The target was ribonuclease P protein component 4 from Candidatus Methanomethylophilaceae archaeon.

Target sequence: MSKRSSYKRKAEKVSKIAEERIGILTELAVVALRSGKKDRAARYVDISLRICRKTKVKMPKDFPFCKECLMPLIPGYNERVRVCREKVICTCDNCGNIKRIPYIREKRT

Starting nanobody, numbered sequentially along the chain: QVQLVESGGGLVQPGRSLRLSCAASGYGVRYNPMAWYRQAPGKQRELVASITTVGITDYADSVKGRFTISRDNGKNTVYLQMNSLKPEDTAVYYCNVMRYNYWGQGTQVTVSS

In silico complex, binder last:
């Protein structure tokens, strides 16, 4: 009983630390990008991804990034977004990678 | 929906100080890195200062040692303390939530003899 409870608490602590680290790194990546330091921005994203793999924590959903060049993506700044039929087409201005997302409807009620 | 309202600009003499404020609504300052930009007539908008949610700051070389960015998460407000102002600092100053490409109307700073 107590042994299993202690194991769960340790796993939760590791996940919290990883989430905090990834949060800071993704902010630094955005700052670096907007400061013109693209290599540093990609490095911060890469480090974040390594932490995710090691700790099984996921990247924040509110942090889009290019899967090819690891650049943080900010629509209207370094990402071109088009809506076409039933797809959203996103183009990374840094490397030209194209991502096609099925048209996302608003939340159902 | 994000709203950013800049204030605190004005006309001042060289060597004086101003403190700019950026009030954010609908989107919490505490959750995003924030920045101040400026744009002089006929020039490109330039990054002046940035601050992360944990207080890590960065500055353009032209303002280092004179300007200080800070945040008050309880008020959803970001500040730019501008000391030793020079005529070259004359511009419209904008705040920005760095994860988004949203801008306020800006506040004019004019440094003139």
């Amino acid at each position: 009983m107590s042994k299993r409870s202690s194991y769960k608490r340790k796993a939760e602590k590791v996940s919290k630390i990883a989430e905090e680290r990834i949060g800071i790194l993704t902010e630094l990546a955005v700052v670096a990008l907007r400061s013109g330091k693209k290599d540093r921005a990609a490095r911060y994203v890469d480090i974040s991804l390594r932490i995710c793999r090691k700790t099984k924590v996921k990247m924040p959903k509110d942090f889009p990034f290019c899967k090819e060049c690891l650049m943080p993506l900010i629509p209207g700044y370094n990402e071109r977004v088009r809506v076409c039929r039933e797809k959203v087409i996103c183009t990374c201005d840094n490397c030209g990678n194209i991502k096609r997302i099925p048209y996302i409807r608003e939340k159902r009620t | 929906q994000v709203q950013l309202v800049e204030s605190g600009g004005g006309l001042v003499q060289p060597g004086r100080s101003l403190r700019l404020s950026c009030a954010a609504s609908g989107y919490g300052v505490r959750y995003n890195p924030m920045a101040w930009y400026r744009q002089a007539p006929g020039k490109q908008r330039e990054l002046v200062a940035s601050i992360t949610t944990v207080g890590i700051t960065d500055y353009a070389d032209s303002v280092k040692g004179r300007f200080t960015i800070s945040r008050d998460n309880g008020k959803n407000t970001v500040y730019l303390q501008m000391n030793s102002l020079k005529p070259e600092d004359t511009a419209v100053y904008y705040c920005n939530v760095m994860r988004y490409n949203y801008w306020g109307q800006g506040t004019q700073v004019t440094v003139s003899s």

All structures and outcomes described here were predicted by computation, and none was measured experimentally.

## Mutant 1: T53Y+V54L

Modelling placed T53Y+V54L far below the starting design, which served as the first template. In the binder's CDR2, T53 had hydrogen-bonded to target E27 through both backbone and side chain, while V54 rested against target I24. The mutant had no reliable pose, possibly because the larger residues crowded this helix.

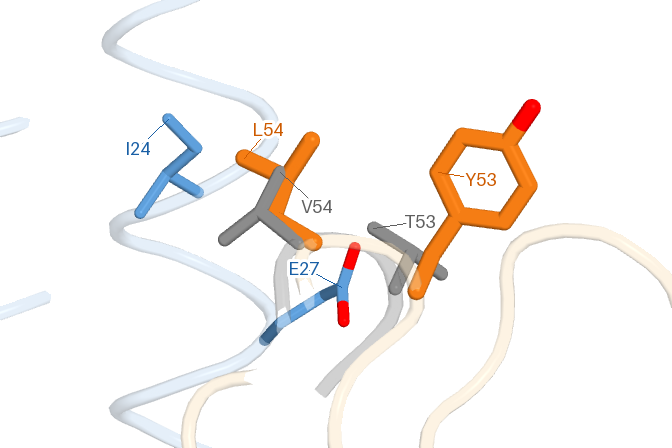
T53Y+V54L on the template's pose near target I24 and E27, with old side chains gray, new ones orange and target residues blue. Only one of the repeated predictions is pictured each time, with dashes for its possible hydrogen bonds; some don't hold up in repeat predictions, and the text doesn't count them.

## Mutant 2: D58F

D58F had much lower predicted affinity than the template. Binder D58, in CDR2, had only grazed target S35 and K37. No dependable complex emerged with phenylalanine, perhaps because a bulky, uncharged ring suited this polar margin poorly.

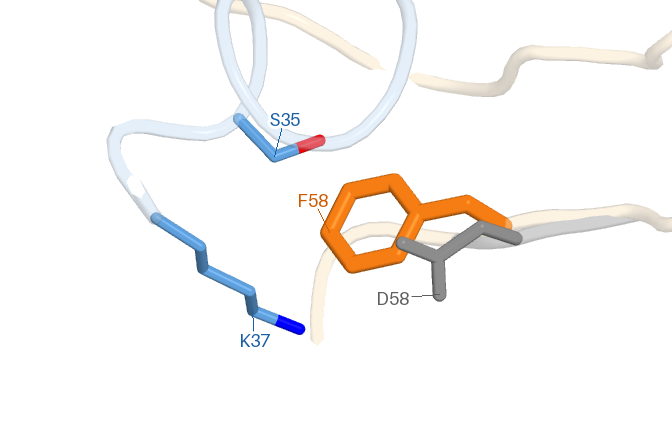
D58F on the template's pose, beside target S35 and K37.

## Mutant 3: V54I+R99N

For predicted binding, V54I+R99N was strongly detrimental. Binder V54 had contacted target I24, and R99 in CDR3 had hydrogen-bonded to target T26. The mutant's placement was uncertain, and this pair alone could not show which edit was responsible.

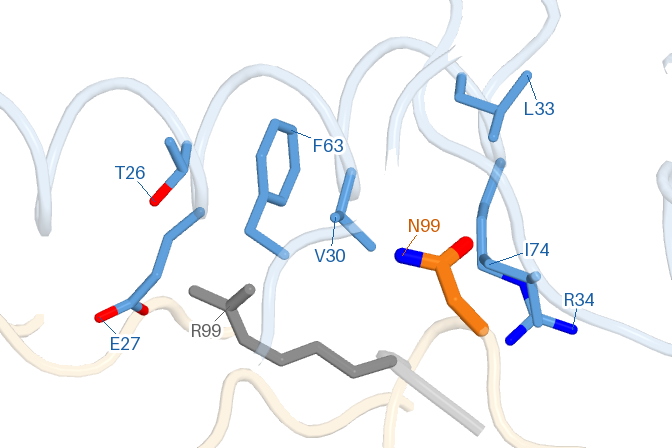
R99N on the template's pose, with target T26, E27, V30 and F63.

## Mutant 4: P33V+Y100V+N101Y

P33V+Y100V+N101Y was computed to rank far beneath the template. Binder P33, in CDR1, had lain against target E27. In CDR3, the Y100 backbone and N101 had hydrogen-bonded to target R34, with N101 also bonding to the backbone of target G76. Disturbing this polar network may have contributed to the lack of a settled pose.

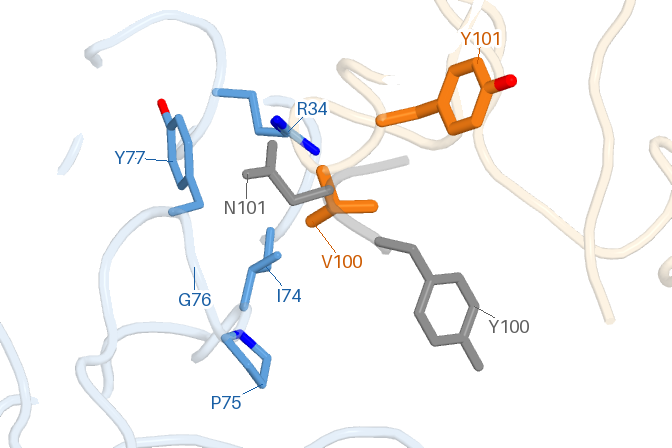
Y100V+N101Y on the template's pose, near target R34, G76 and Y77.

## Mutant 5: R99N

Expected affinity fell sharply with R99N alone, and the mutant could not be positioned reliably. Asparagine is shorter than arginine, which had reached target T26, and is uncharged, so length or charge probably mattered. This edit could by itself have accounted for the result of mutant 3.

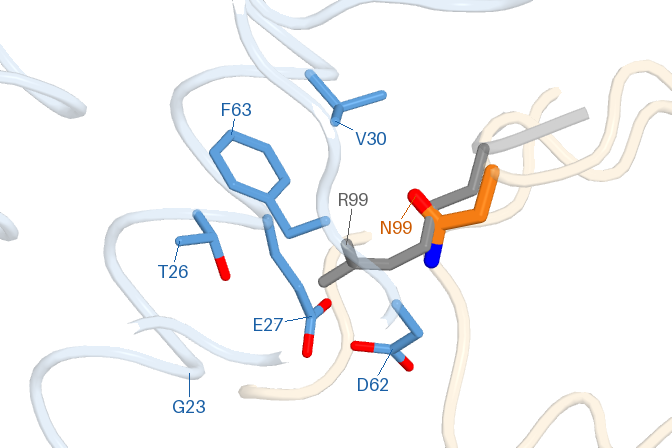
R99N on the template's pose, facing target T26, V30 and D62.

## Mutant 6: R99K

R99K was beneficial for predicted binding and became the template. In place of arginine's hydrogen bond to target T26, lysine lay against target V30, formed a salt bridge with target D62 and hydrogen-bonded to that residue's backbone. The gain plausibly came from bringing a positive charge to this acidic loop residue.

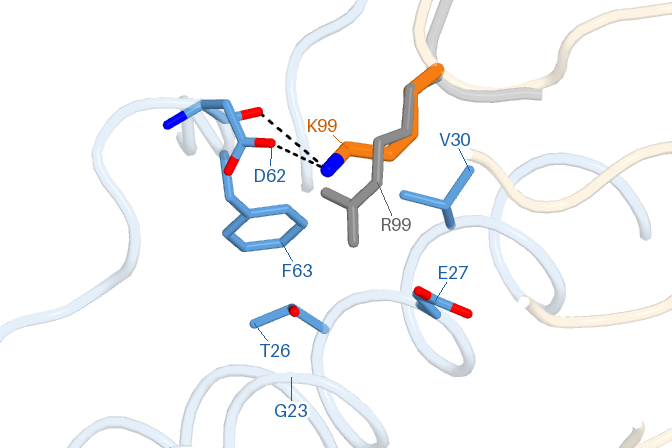
R99K with target T26, V30 and D62.

## Mutant 7: P33T+T53D

The calculation put P33T+T53D well below the template. Both original binder residues had contacted target E27, and the mutant yielded no trustworthy pose. Aspartate may have been repelled by the glutamate, although losing proline's rigidity could also have mattered.

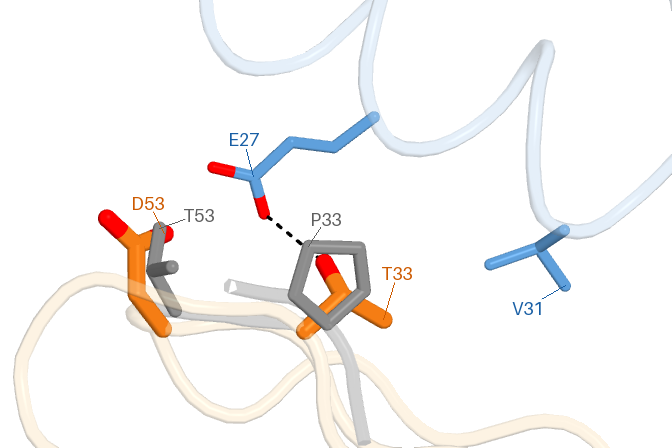
P33T+T53D beside target E27 and V31.

## Mutant 8: I56F+V97I+N101H

I56F+V97I+N101H showed far lower modelled affinity than the template. Binder I56 (CDR2) had brushed target I24 and L28, V97 (CDR3) had brushed target R34, and N101 had hydrogen-bonded to that arginine. All three replacements added bulk, but without a credible complex their effects could not be separated.

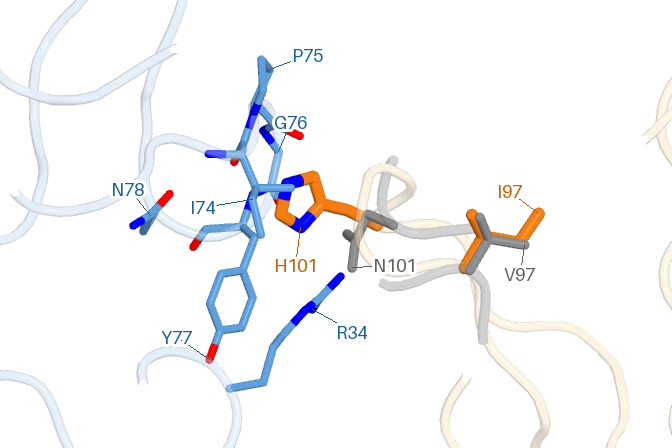
V97I+N101H on the template's pose, near target R34, G76 and Y77.

## Mutant 9: P33N+S50F+T53H

P33N+S50F+T53H was predicted to harm binding severely. Binder P33 and T53 had met target E27, while S50 in CDR2 sat against target V31. No clear pose resulted, and rings replacing two small side chains may have held the binder off the helix.

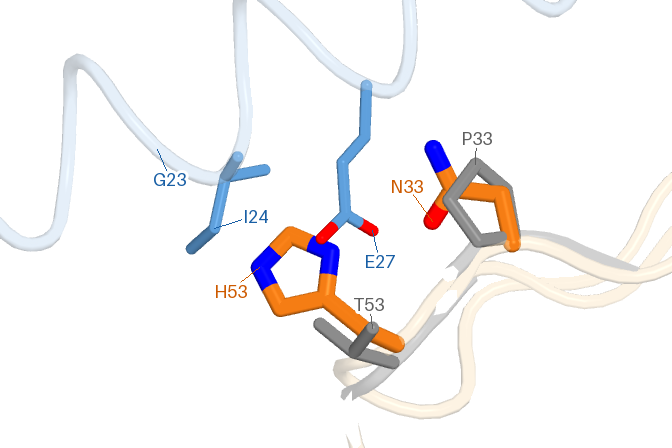
P33N+T53H on the template's pose, near target I24 and E27.

## Mutant 10: D58Y+V97R

Modelling ranked D58Y+V97R far behind the template and left its placement unresolved. Binder D58 had been marginally in contact with target V31 and S35, and V97 with target R34. A second aromatic residue at 58 thus fared like the first, although arginine at 97 might also have repelled R34.

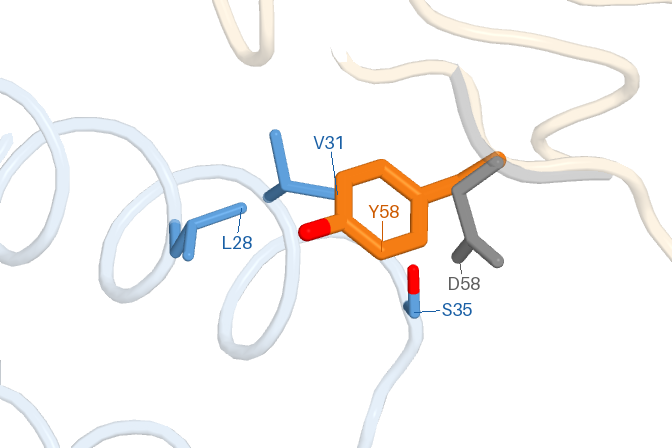
D58Y on the template's pose, with target L28, V31 and S35.

## Mutant 11: M98Y+N101T

Predicted affinity was much lower for M98Y+N101T. Binder M98, in CDR3, had nestled against target V31 and R34, and both its backbone and N101 had hydrogen-bonded to R34. The mutant did not dock convincingly, perhaps because tyrosine was too rigid or threonine too short.

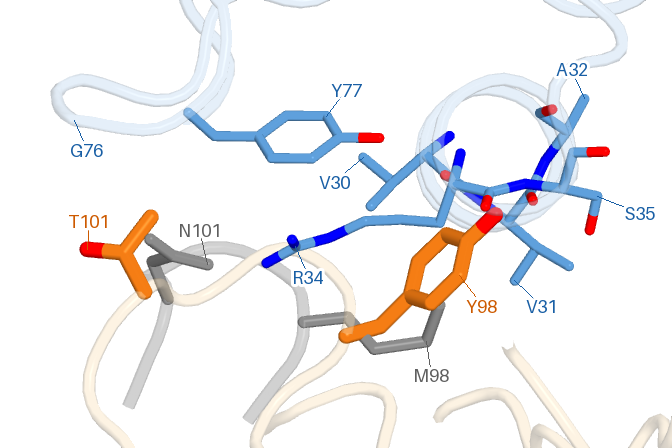
M98Y+N101T on the template's pose, near target V31, R34 and G76.

## Mutant 12: V54M+N101Q

For modelled binding, V54M+N101Q was highly detrimental. The edits lengthened the binder side chains that touched target I24 and hydrogen-bonded to target R34. Although both broadly conserved the chemistry, no reliable pose remained, suggesting that at least one site was sensitive to shape.

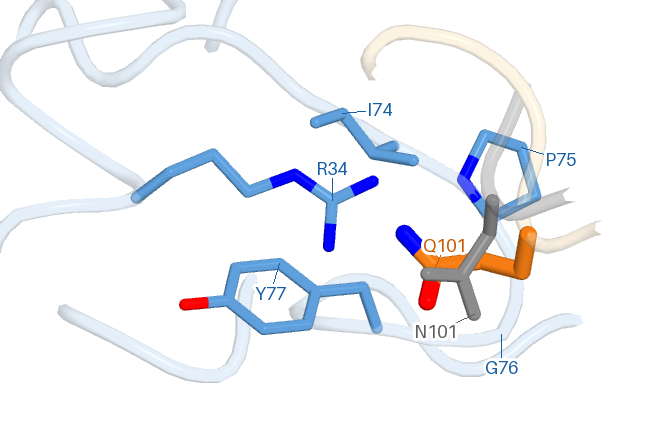
N101Q on the template's pose, beside target R34, G76 and Y77.

## Mutant 13: P33H+T52Y

P33H+T52Y fell far below the template in the predictions. Binder P33 and T52, the latter in CDR2, had both pressed against target E27. The complex became uncertain, possibly because two aromatic rings could not fit so close to the helix.

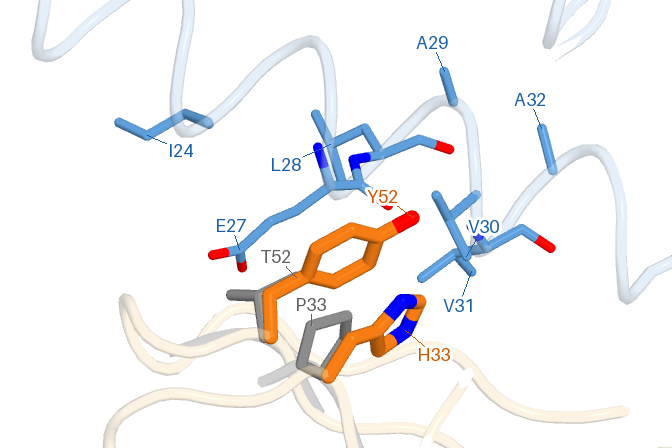
P33H+T52Y on the template's pose, along target E27, L28 and V31.

## Mutant 14: N32S+T52I

N32S+T52I had higher predicted affinity and replaced the template. Binder I52 kept threonine's contact with target E27 and also reached target L28, although binder K99 lost its contact with target V30. Position 32, in CDR1, made no persistent contact before or after. Added hydrophobic packing was a plausible explanation, but neither edit was tested alone.

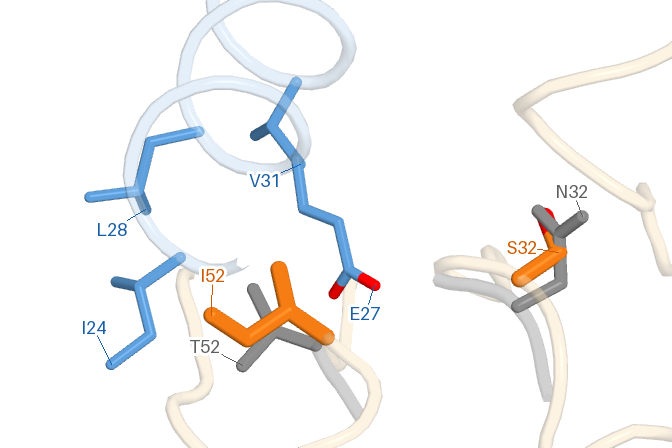
N32S+T52I with target I24, E27, L28 and V31.

## Mutant 15: T53S

T53S was about neutral for predicted binding and was not carried forward. Serine preserved both hydrogen bonds to target E27 but lost threonine's packing against it, while binder K99 gained packing against target D62. The hydroxyl and backbone therefore seemed more important than the methyl group.

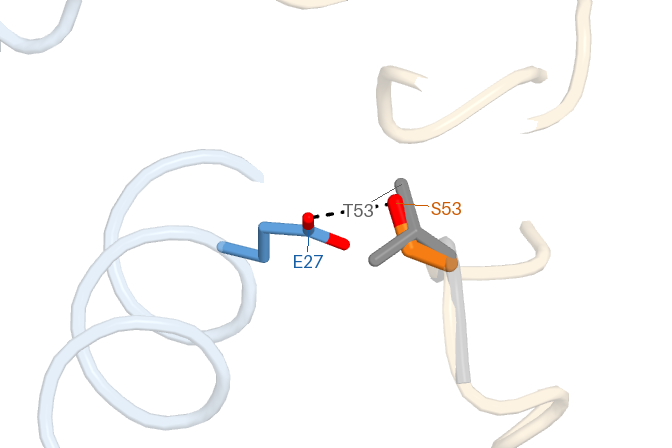
T53S beside target E27.

## Mutant 16: M98V

The computation placed M98V below the template. Valine retained methionine's contacts with target V31 and R34, including the backbone hydrogen bond, and added target V30. Binder P33 gained contact with target V31, whereas framework residue L47 lost contact with target S35. These changes did not clearly explain the decline.

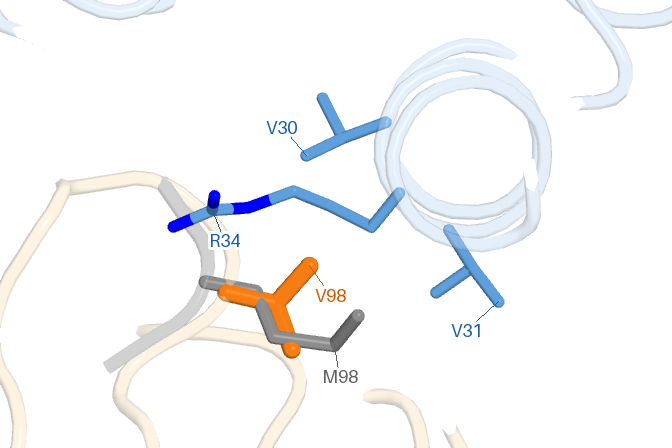
M98V against target V30, V31 and R34.

## Mutant 17: I52G+N101H

Expected affinity was far lower for I52G+N101H, which had no well-defined pose. Glycine removed the binder side chain that had covered target E27 and L28. Histidine replaced an asparagine hydrogen-bonded to target R34 and the backbone of target G76. Either change could have been responsible.

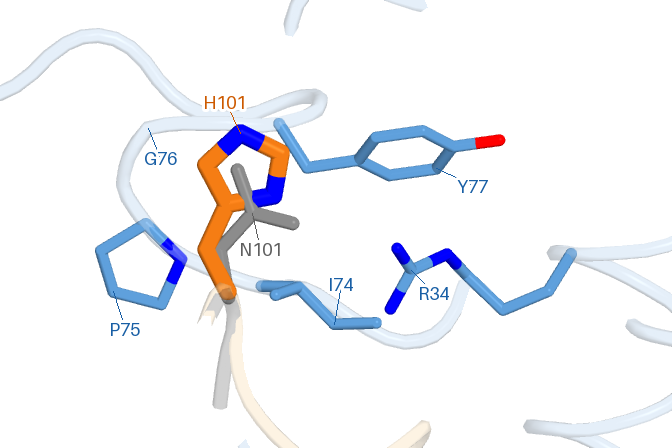
N101H near target R34, G76 and Y77.

## Mutant 18: V29S+R30K+K99R

V29S+R30K+K99R was beneficial for predicted binding and became the template. Binder positions 29 and 30, in CDR1, previously lacked stable contacts and now grazed target D62. The restored R99 kept lysine's salt bridge to D62, hydrogen-bonded to its backbone and lay against target V30 and F63.

Elsewhere in the binder, P33 gained contact with target V30 and V31, T53 lost its packing on target E27, and N96 replaced N101 in hydrogen-bonding to target R34. Arginine had not bridged to D62 in the starting design, so its new surroundings may have helped, but no single edit could be credited.

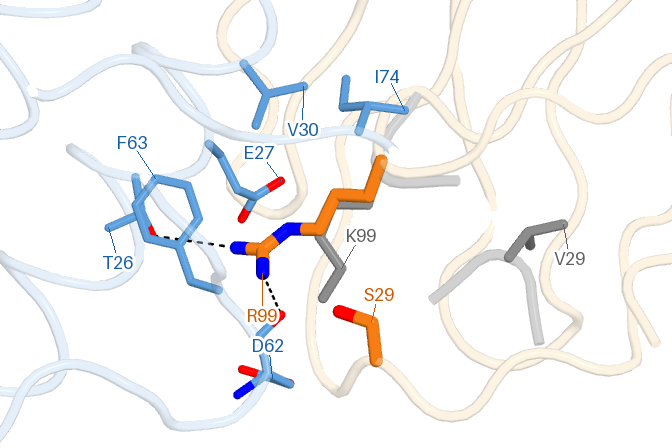
V29S+K99R with target T26, V30, D62 and F63.

## The preferred interface

Mutant 18 was the best design overall, with a confidently modelled interface and far better predicted binding than the start. It differed from the start by V29S+R30K+N32S+T52I.

Final sequence: QVQLVESGGGLVQPGRSLRLSCAASGYGSKYSPMAWYRQAPGKQRELVASIITVGITDYADSVKGRFTISRDNGKNTVYLQMNSLKPEDTAVYYCNVMRYNYWGQGTQVTVSS

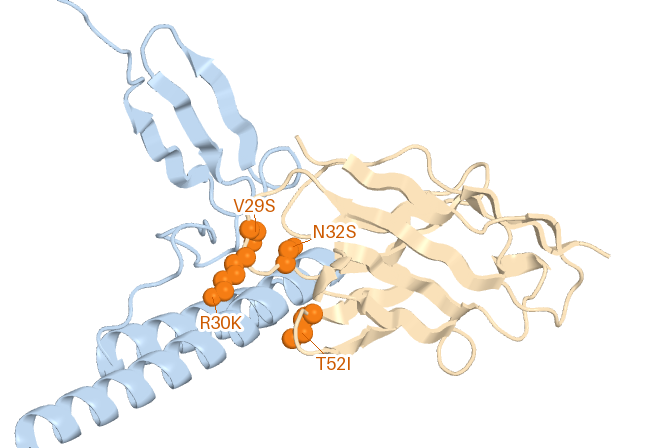
The final complex, with the target pale blue, the binder pale orange and side chains differing from the start as orange spheres.

The predictions favored compact binder residues along the target helix: P33 against E27, V30 and V31, S50 against V31, V54 against I24, and hydrophobic I52 across E27 and L28. A small hydroxyl residue at 53, threonine or serine, suited target E27, and L47 met target S35.

In CDR3, they favored methionine over valine at 98 and a long, positively charged side chain at 99 that could reach target D62. Target R34 was held by hydrogen bonds from N96 and the backbones of M98 and Y100, while N101 engaged the target loop at G76 and Y77.

The clearest edits to avoid were R99N, D58F and, less severely, M98V. Mutants that replaced P33 or N101, or put aromatic residues in CDR2, were also consistently disfavored, although apart from D58F these edits were only tested in combination.